# Nanobody variants against a bS18 acetyltransferase

The target was [ribosomal protein bS18]-alanine N-acetyltransferase from Gammaproteobacteria.

Target sequence: MLRTLYPSDLDQLLTIENAVHVVPWTDTTFKACFQAGYVGWVVEIDKKIAGFIIISITIEECHILNLGVANEYQHQGWGRKLLQHALFHARDHGVGIAYLEVRRSNSRAIALYRKMKFHLVGERKDYYPTVSGHEDALIFAISLHDFK

Starting nanobody, numbered sequentially along the chain: QVQLVETGGGLVQPGGSLRLSCTASGFTYLLYIMNWVRQAPGKGLEWLSGIWIMRGYTYYADSVKGRFTISRDNAKNTLYLQMNSLQPDDTAVYFCAKDGSPYDRHIGNLGDFAYWGQGTQVTVSS

Here is the predicted structure of the unmutated complex.
Amino acid sequence: MLRTLYPSDLDQLLTIENAVHVVPWTDTTFKACFQAGYVGWVVEIDKKIAGFIIISITIEECHILNLGVANEYQHQGWGRKLLQHALFHARDHGVGIAYLEVRRSNSRAIALYRKMKFHLVGERKDYYPTVSGHEDALIFAISLHDFK
Amino acid sequence: QVQLVETGGGLVQPGGSLRLSCTASGFTYLLYIMNWVRQAPGKGLEWLSGIWIMRGYTYYADSVKGRFTISRDNAKNTLYLQMNSLQPDDTAVYFCAKDGSPYDRHIGNLGDFAYWGQGTQVTVSS
């Protein structure tokens, strides 16, 4: 069941975030999103959060700030469902384009974004730390004008 | 209406320390790399440091690495530059700056910065 993300979800969000991201957001970053009024959704299964997305919407742009699916719920299409819901929401609010950033090495996420018809629009060299150095951030975009 | 306001400049003796602040408004702060840039008297702009606000990753020019520390307080939309071991060559106007787009090509590429504060003067002299 998709539902609105609330600040009271923070502990479960942190649990997912710490398990699935190489360098996770801190609680301070999540709280900054809540204070800024950014919107998000969770997938809730049996009163447990399986995944989440947080977005920012400006006048003409949507930015996917974070997307996470708990390890035990991966490979079941929840990442796609969360992202689709956020993009429909942005389109329905008049937004024409959505952006996201992803590690070059995150092949699974990149494959998902390409299947959803995001296209590469840029790179930020060496933005992401790794254990042994740095890697690039890839920047993807999708037009929302004809998104279905 | 992006607004960036720097504070914390002043006169300091060689070897001293100073912390600059930049308060940001009018944009989705978490998305961006925020930057410190300086301009010494009669010189061009020099990129010093950047921070990816959402993730906390920091980037430094070789000229200031080890002496300057960039940080942020996301609850206050405020960017900081802690400057230690200051020398006369650090005398400059210091600016905070922001990209026009979340997909700039290079960290520290001054040509990508679309929004600048008014600057704060740092003077290092005995």
């Amino acid at each position: 069941m998709l539902r609105t993300l609330y600040p009271s979800d923070l502990d479960q969000l942190l649990t997912i975030e710490n398990a699935v991201h190489v360098v996770p957001w801190t609680d301070t970053t999540f709280k900054a999103c809540f204070q800024a009024g950014y919107v998000g959704w969770v997938v809730e299964i049996d009163k447990k959060i399986a995944g989440f997305i947080i977005i920012s919407i400006t006048i003409e742009e949507c930015h996917i700030l974070n997307l996470g699916v708990a390890n035990e719920y991966q490979h079941q299409g929840w990442g796609r469902k969360l992202l689709q819901h956020a993009l429909f929401h942005a389109r329905d609010h008049g937004v024409g384009i959505a952006y996201l950033e992803v590690r070059r090495s995150n092949s699974r996420a990149i494959a998902l974004y390409r299947k959803m018809k995001f296209h590469l629009v840029g790179e930020r060299k060496d933005y992401y730390p790794t254990v042994s150095g740095h890697e690039d951030a890839l920047i993807f975009a999708i037009s929302l004008h004809d998104f279905k | 209406q992006v607004q960036l306001v720097e504070t914390g400049g002043g006169l300091v003796q060689p070897g001293g320390s100073l912390r600059l602040s930049c308060t940001a408004s009018g944009f989705t702060y978490l998305l961006y790399i925020m930057n410190w840039v300086r301009q010494a008297p009669g010189k061009g702009l020099e990129w010093l440091s950047g921070i990816w606000i959402m993730r906390g990753y920091t980037y430094y020019a070789d000229s200031v690495k080890g002496r300057f520390t960039i940080s942020r307080d996301n609850a206050k939309n405020t960017l900081y530059l802690q400057m230690n071991s200051l020398q006369p060559d650090d005398t400059a106007v210091y600016f905070c700056a922001k990209d026009g787009s979340p997909y700039d090509r290079h960290i520290g590429n001054l040509g990508d910065f679309a929004y600048w504060g008014q600057g704060t003067q740092v003077t290092v002299s005995s």

All structures and effects on binding described here were predicted by computation, and none was measured.

## Trial 1: W52D and D104S

W52D in CDR2 and D104S in CDR3 together ranked higher than the start, and this variant became the current lead. The starting binder had no reliable placement on the target. Now Asp52 lay against target Tyr127 and hydrogen-bonded to it, while Ser104 made a backbone hydrogen bond to target Arg124. Neither mutation could be credited alone.

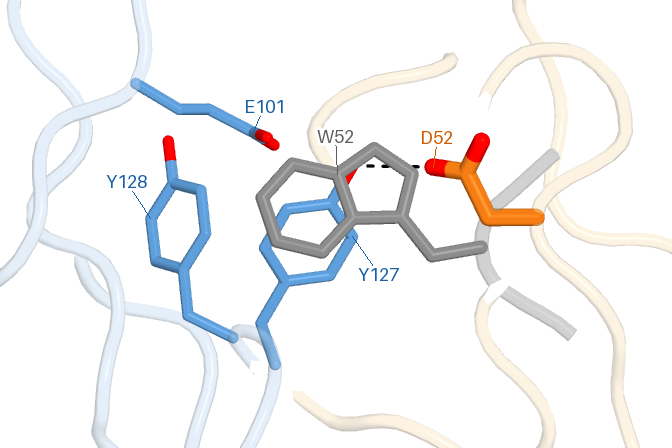
W52D near target Glu101, Tyr127 and Tyr128, with the old side chain gray, the new one orange and target residues blue. Throughout, dashed lines are the polar contacts of just the one model drawn; the discussion ignores those that don't recur across predictions.

## Trial 2: R105H

R105H in CDR3 left the ranking about the same and was not kept. Arg105 had only grazed target Glu123 and Arg124, and histidine was similarly peripheral, also brushing target Lys125. Binder Pro102 lost its contact with target His63 at no evident cost.

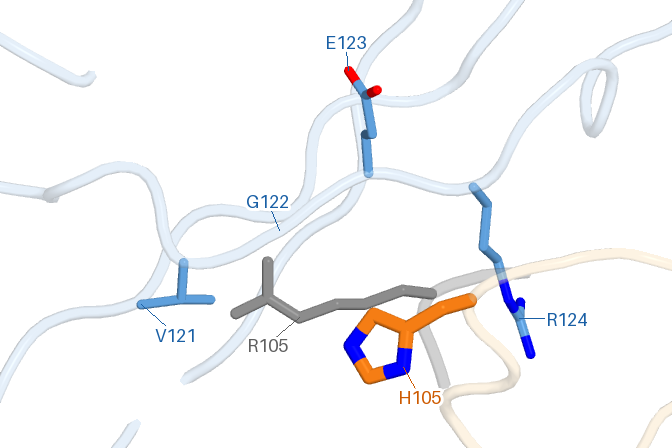
R105H beside target Glu123 and Arg124.

## Trial 3: D52F

With D52F, the design came out far behind in the prediction. Asp52 had hydrogen-bonded to target Tyr127, whereas the variant could not be placed with confidence. Phenylalanine is bulkier and cannot make that side-chain bond, so the site may prefer a small polar group.

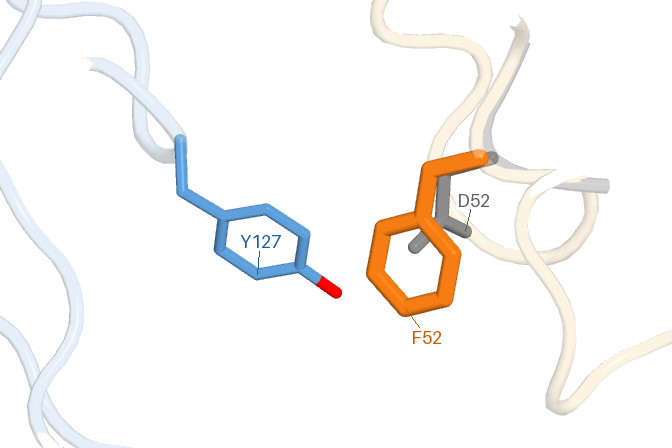
D52F beside target Tyr127.

## Trial 4: I33K

I33K in CDR1 ranked lower than the current lead. Ile33 had rested against target Arg124 and Tyr127. Lysine kept the tyrosine contact but put a positive charge near the arginine, probably causing repulsion. Binder Leu31 and Pro102 also lost contact with target Tyr38 and His63, respectively, and binder Arg55 lost its hydrogen bond to the backbone of target Leu65.

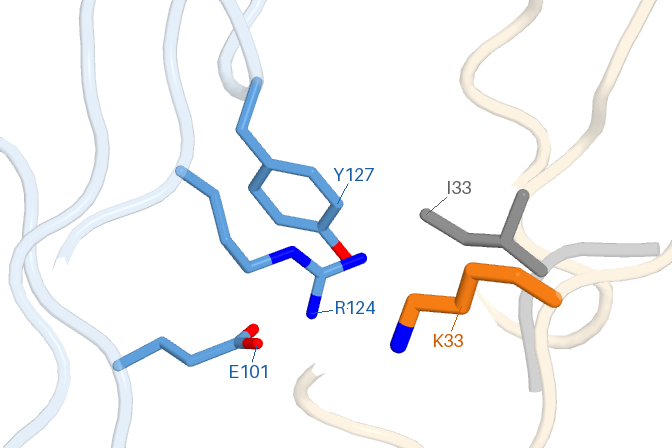
I33K near target Glu101, Arg124 and Tyr127.

## Trial 5: D52E and R55S

The CDR2 pair D52E and R55S ranked far lower. Both original residues had hydrogen-bonded to target Tyr127, and Arg55 also to the backbone of target Leu65. No dependable binding mode remained. Lengthening one side chain and shortening the other may have disrupted this network, though their effects were not separated.

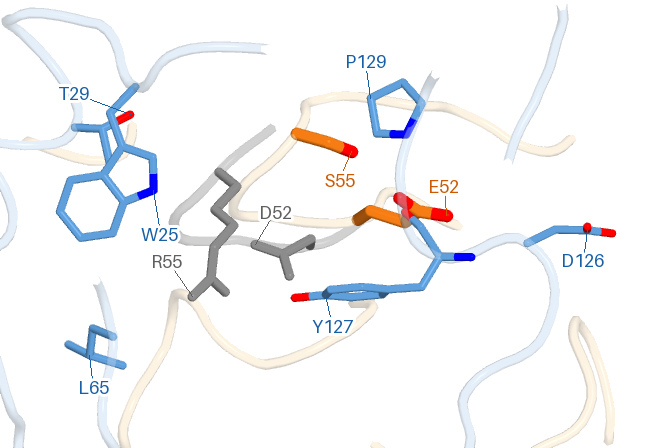
D52E and R55S among target Trp25, Leu65 and Tyr127.

## Trial 6: Y57I and R105D

Combining Y57I in CDR2 with R105D put the design far behind in the prediction, with its placement uncertain. Tyr57 had lain against target Tyr127, Tyr128 and Pro129, while Arg105 hardly reached the target. Losing the ring was a plausible cause, but so was adding an acid near target Glu123.

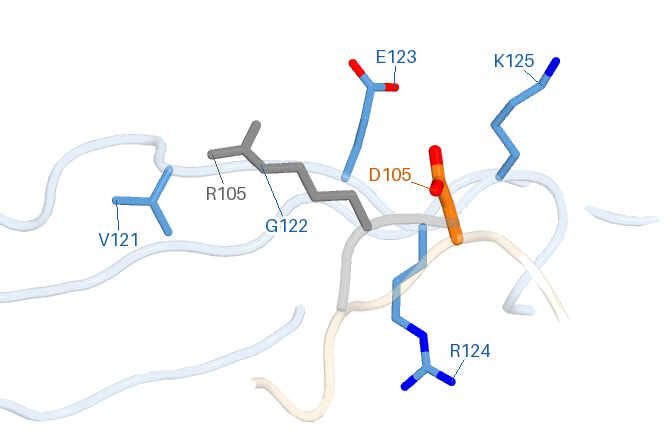
R105D near target Glu123, Arg124 and Lys125.

## Trial 7: Y59L and Y103V

The variant carrying Y59L in CDR2 and Y103V in CDR3 ranked lower and had no reliable position on the target. Tyr59 had touched target Tyr127 and hydrogen-bonded to its backbone. Tyr103 had hydrogen-bonded to target His63 and packed against it, along with target Tyr99 and Glu101. Each mutation removed a ring and a hydroxyl, and either could have been responsible.

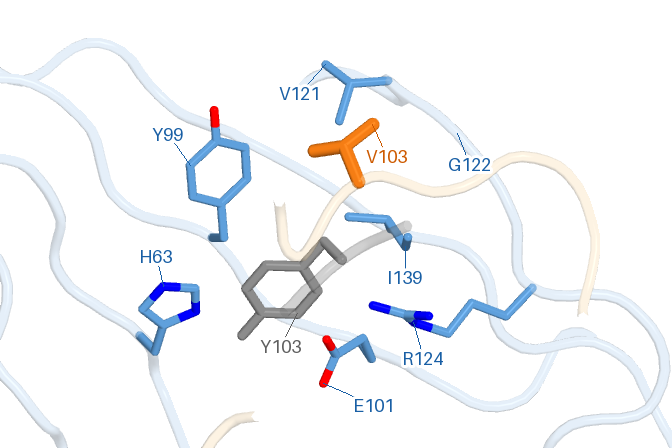
Y103V among target His63, Tyr99 and Glu101.

## Trial 8: H106Y

H106Y in CDR3 came out ahead in the prediction and was carried into the current lead. His106 had only skimmed target Glu123 and Arg124, but tyrosine settled against target Lys125. Neighboring binder Arg105 gained packing and a salt bridge with target Glu123, plus a backbone-to-backbone hydrogen bond with target Lys125. The larger ring may have seated the loop more closely here, outweighing the lost contacts of binder Pro102 with target His63 and binder Ile107 with target Tyr127.

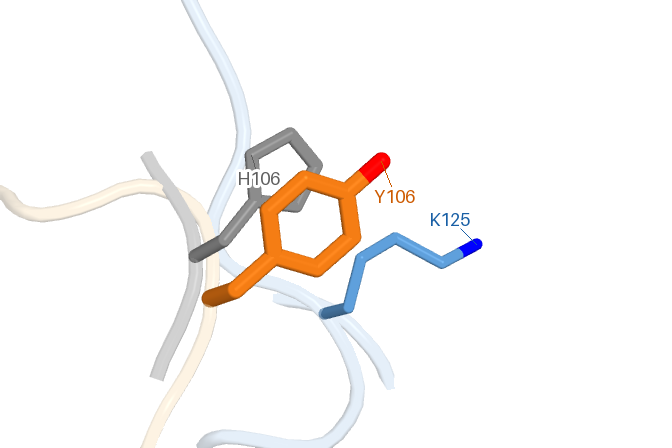
H106Y beside target Lys125.

## Trial 9: R55L

R55L ranked lower. In the current lead, Arg55 formed a salt bridge with target Glu101 and hydrogen bonds to target Tyr127 and the Leu65 backbone. Leucine traded these for contact with target Trp25, apparently a poor exchange. Packing was also lost between binder Met54, Tyr103 and Arg105 and target Leu65, Glu101 and Glu123, respectively.

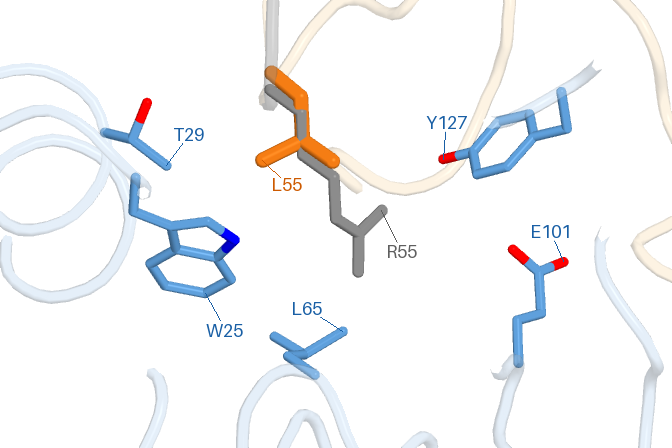
R55L among target Trp25, Leu65, Glu101 and Tyr127.

## Trial 10: T28I

T28I in CDR1 finished roughly level with the current lead, which stayed as it was. Neither threonine nor isoleucine touched the target consistently, which probably explains why the change in polarity mattered so little.

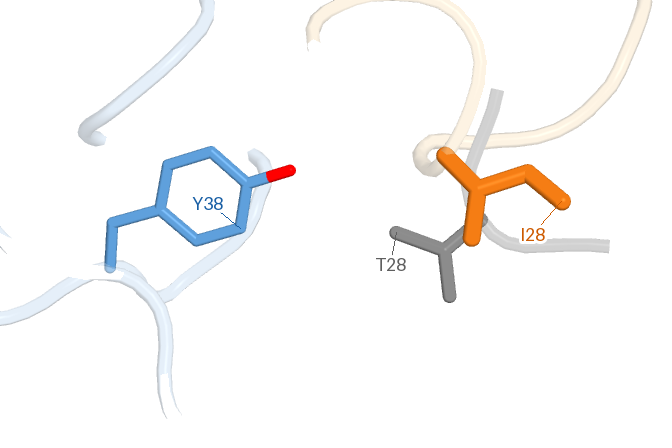
T28I shown with target Tyr38.

## Trial 11: Y57V and R105T

Together, Y57V and R105T ranked far lower, and the modelled complex became uncertain. Valine lacks the ring that had covered target Tyr127, Tyr128 and Pro129, and threonine cannot replace the salt bridge from binder Arg105 to target Glu123. Either loss, or both, could have mattered.

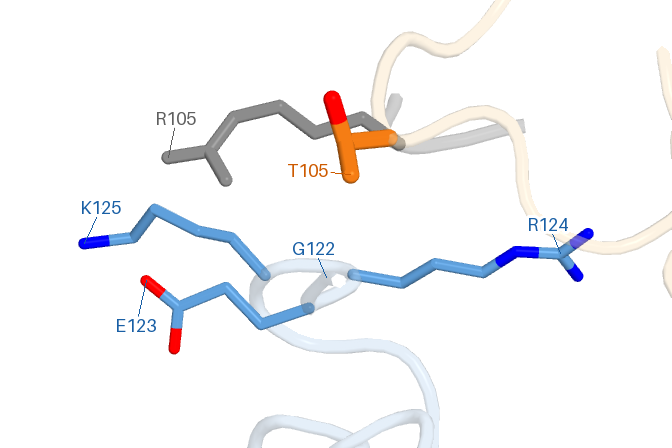
R105T near target Glu123, Arg124 and Lys125.

## Trial 12: Y103D

The single mutation Y103D came out behind in the prediction. Tyr103 had fitted against the target's strand residues His63, Tyr99, Glu101 and Ile139, with a hydrogen bond to the histidine. Aspartate only grazed the isoleucine, and binder Arg105 stopped packing against target Glu123. A short acid seemed ill suited to a broad patch that already held a negative charge.

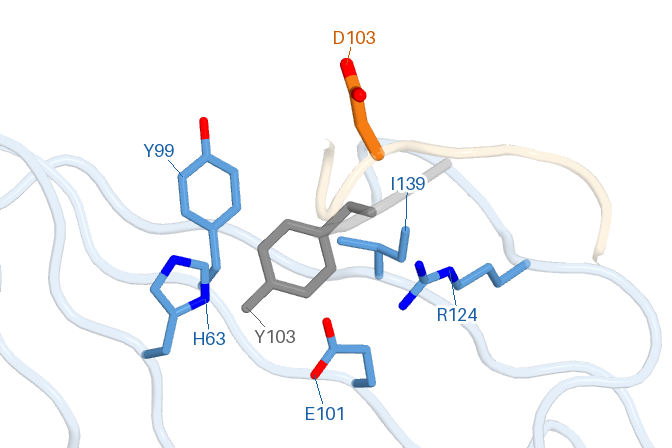
Y103D among target His63, Tyr99, Glu101 and Ile139.

## Trial 13: R55P

With R55P, the design ranked far lower and could not be placed reliably. Proline offers neither arginine's salt bridge to target Glu101 nor its hydrogen bonds to target Leu65 and Tyr127. Its rigid ring may also have distorted CDR2.

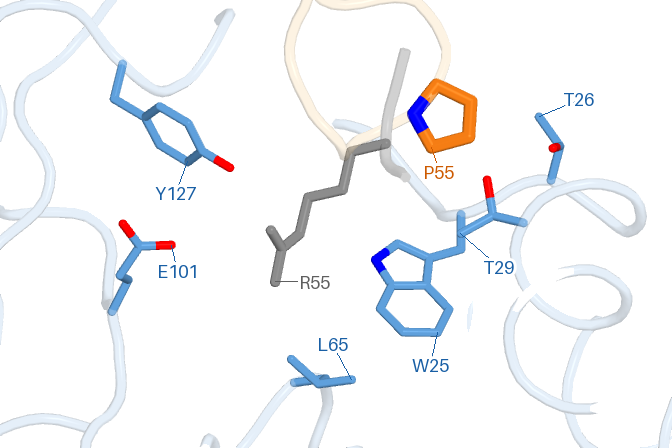
R55P laid onto the earlier design's pose, near target Leu65, Glu101 and Tyr127.

## Trial 14: Y106E

Y106E fell behind the current lead in the prediction. Tyr106 had leaned on target Lys125, but glutamate found no lasting contact despite its complementary charge. Binder Arg105 also lost its packing and salt bridge with target Glu123, suggesting that the tyrosine had helped position its neighbor.

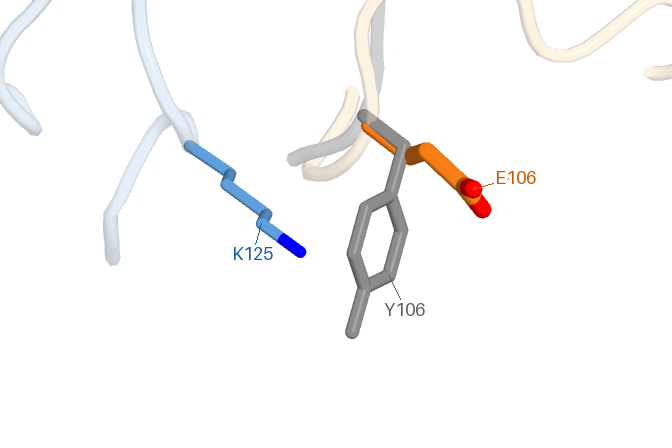
Y106E shown with target Lys125.

## Trial 15: Y57K

On its own, Y57K ranked far lower. Tyr57 had packed along the target loop at Tyr127, Tyr128 and Pro129, and with lysine no convincing binding mode emerged. A flexible, charged chain was probably a poor substitute for a flat surface against these rings.

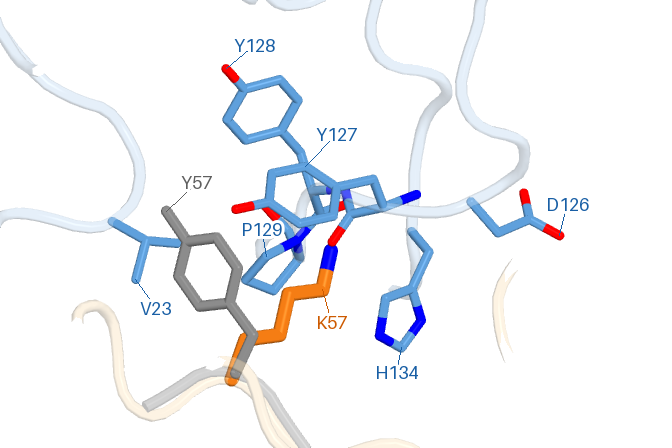
Y57K laid onto the earlier design's pose, near target Tyr127, Tyr128 and Pro129.

## Trial 16: R55M

R55M came out far behind in the prediction, leaving the binder's position unresolved. Methionine is long and flexible but lacks the charged group with which arginine had engaged target Leu65, Glu101 and Tyr127. That lack was common to every replacement here, though the contacts did not explain why methionine fared worse than leucine.

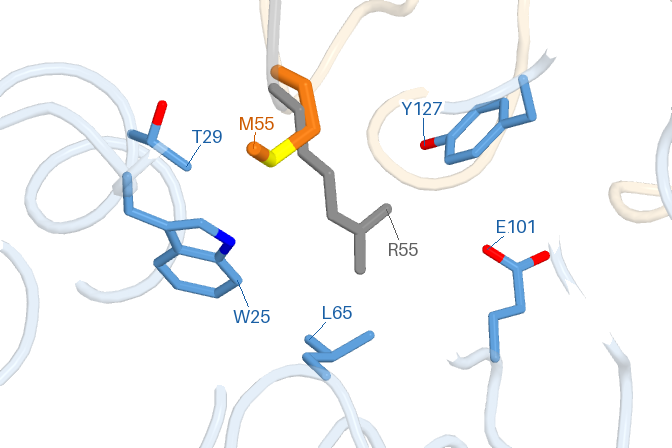
R55M among target Trp25, Leu65, Glu101 and Tyr127.

## Trial 17: Y29S

Y29S in CDR1 ranked far higher, and the variant became the current lead. Tyr29 had made no consistent contact, and serine only brushed target Tyr38. Next door, however, binder Leu30 gained packing against target Ala36 and a backbone hydrogen bond to target Tyr38. Removing the bulky ring may have let CDR1 settle closer. Binder Arg105 lost its packing against target Glu123 but kept the salt bridge.

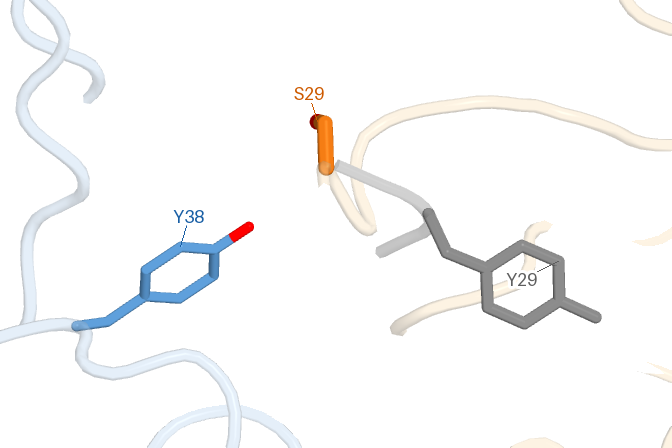
Y29S beside target Tyr38.

## The design with Y29S, W52D, D104S and H106Y

The best design overall came from trial 17 and carried these four mutations. It ranked far higher than the start, with a confidently predicted interface.

Final sequence: QVQLVETGGGLVQPGGSLRLSCTASGFTSLLYIMNWVRQAPGKGLEWLSGIDIMRGYTYYADSVKGRFTISRDNAKNTLYLQMNSLQPDDTAVYFCAKDGSPYSRYIGNLGDFAYWGQGTQVTVSS

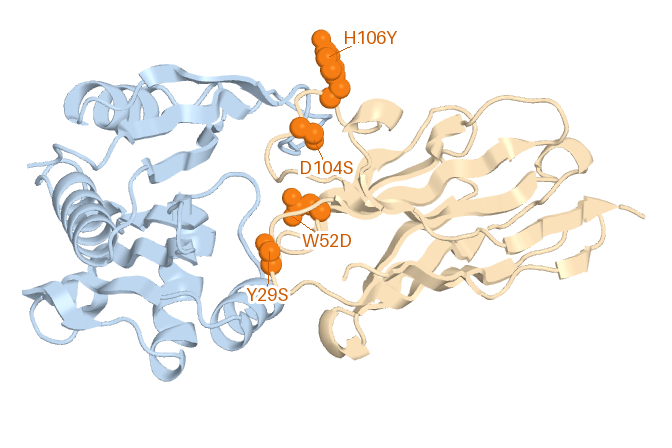
The final complex, with the target pale blue, the binder pale orange and side chains that differ from the start as orange spheres.

## What this target wants from a binder

In CDR2, the predictions favored a polar network around target Tyr127: a short acid at binder position 52 and arginine at 55, which also paired with target Glu101. Beside it, they favored tyrosine at 57 against the target loop from Tyr127 to Pro129. Binder Tyr59 also engaged this loop, but was never changed alone.

In CDR3, they favored tyrosine at 103 against the target's strands and at 106 against target Lys125. Binder Ser104 bonded through the backbone to target Arg124, and binder Arg105 paired with target Glu123, though neither interaction was tested in isolation.

In CDR1, they preferred a small serine to tyrosine at 29, and nonpolar isoleucine to lysine at 33. Binder Leu30 and Leu31, with Met54 of CDR2, supplied hydrophobic contacts but were not varied.

The predictions argued against a bulky aromatic at binder position 52, a nonpolar residue at 55, lysine at 33 or 57, and an acid at 103 or 106.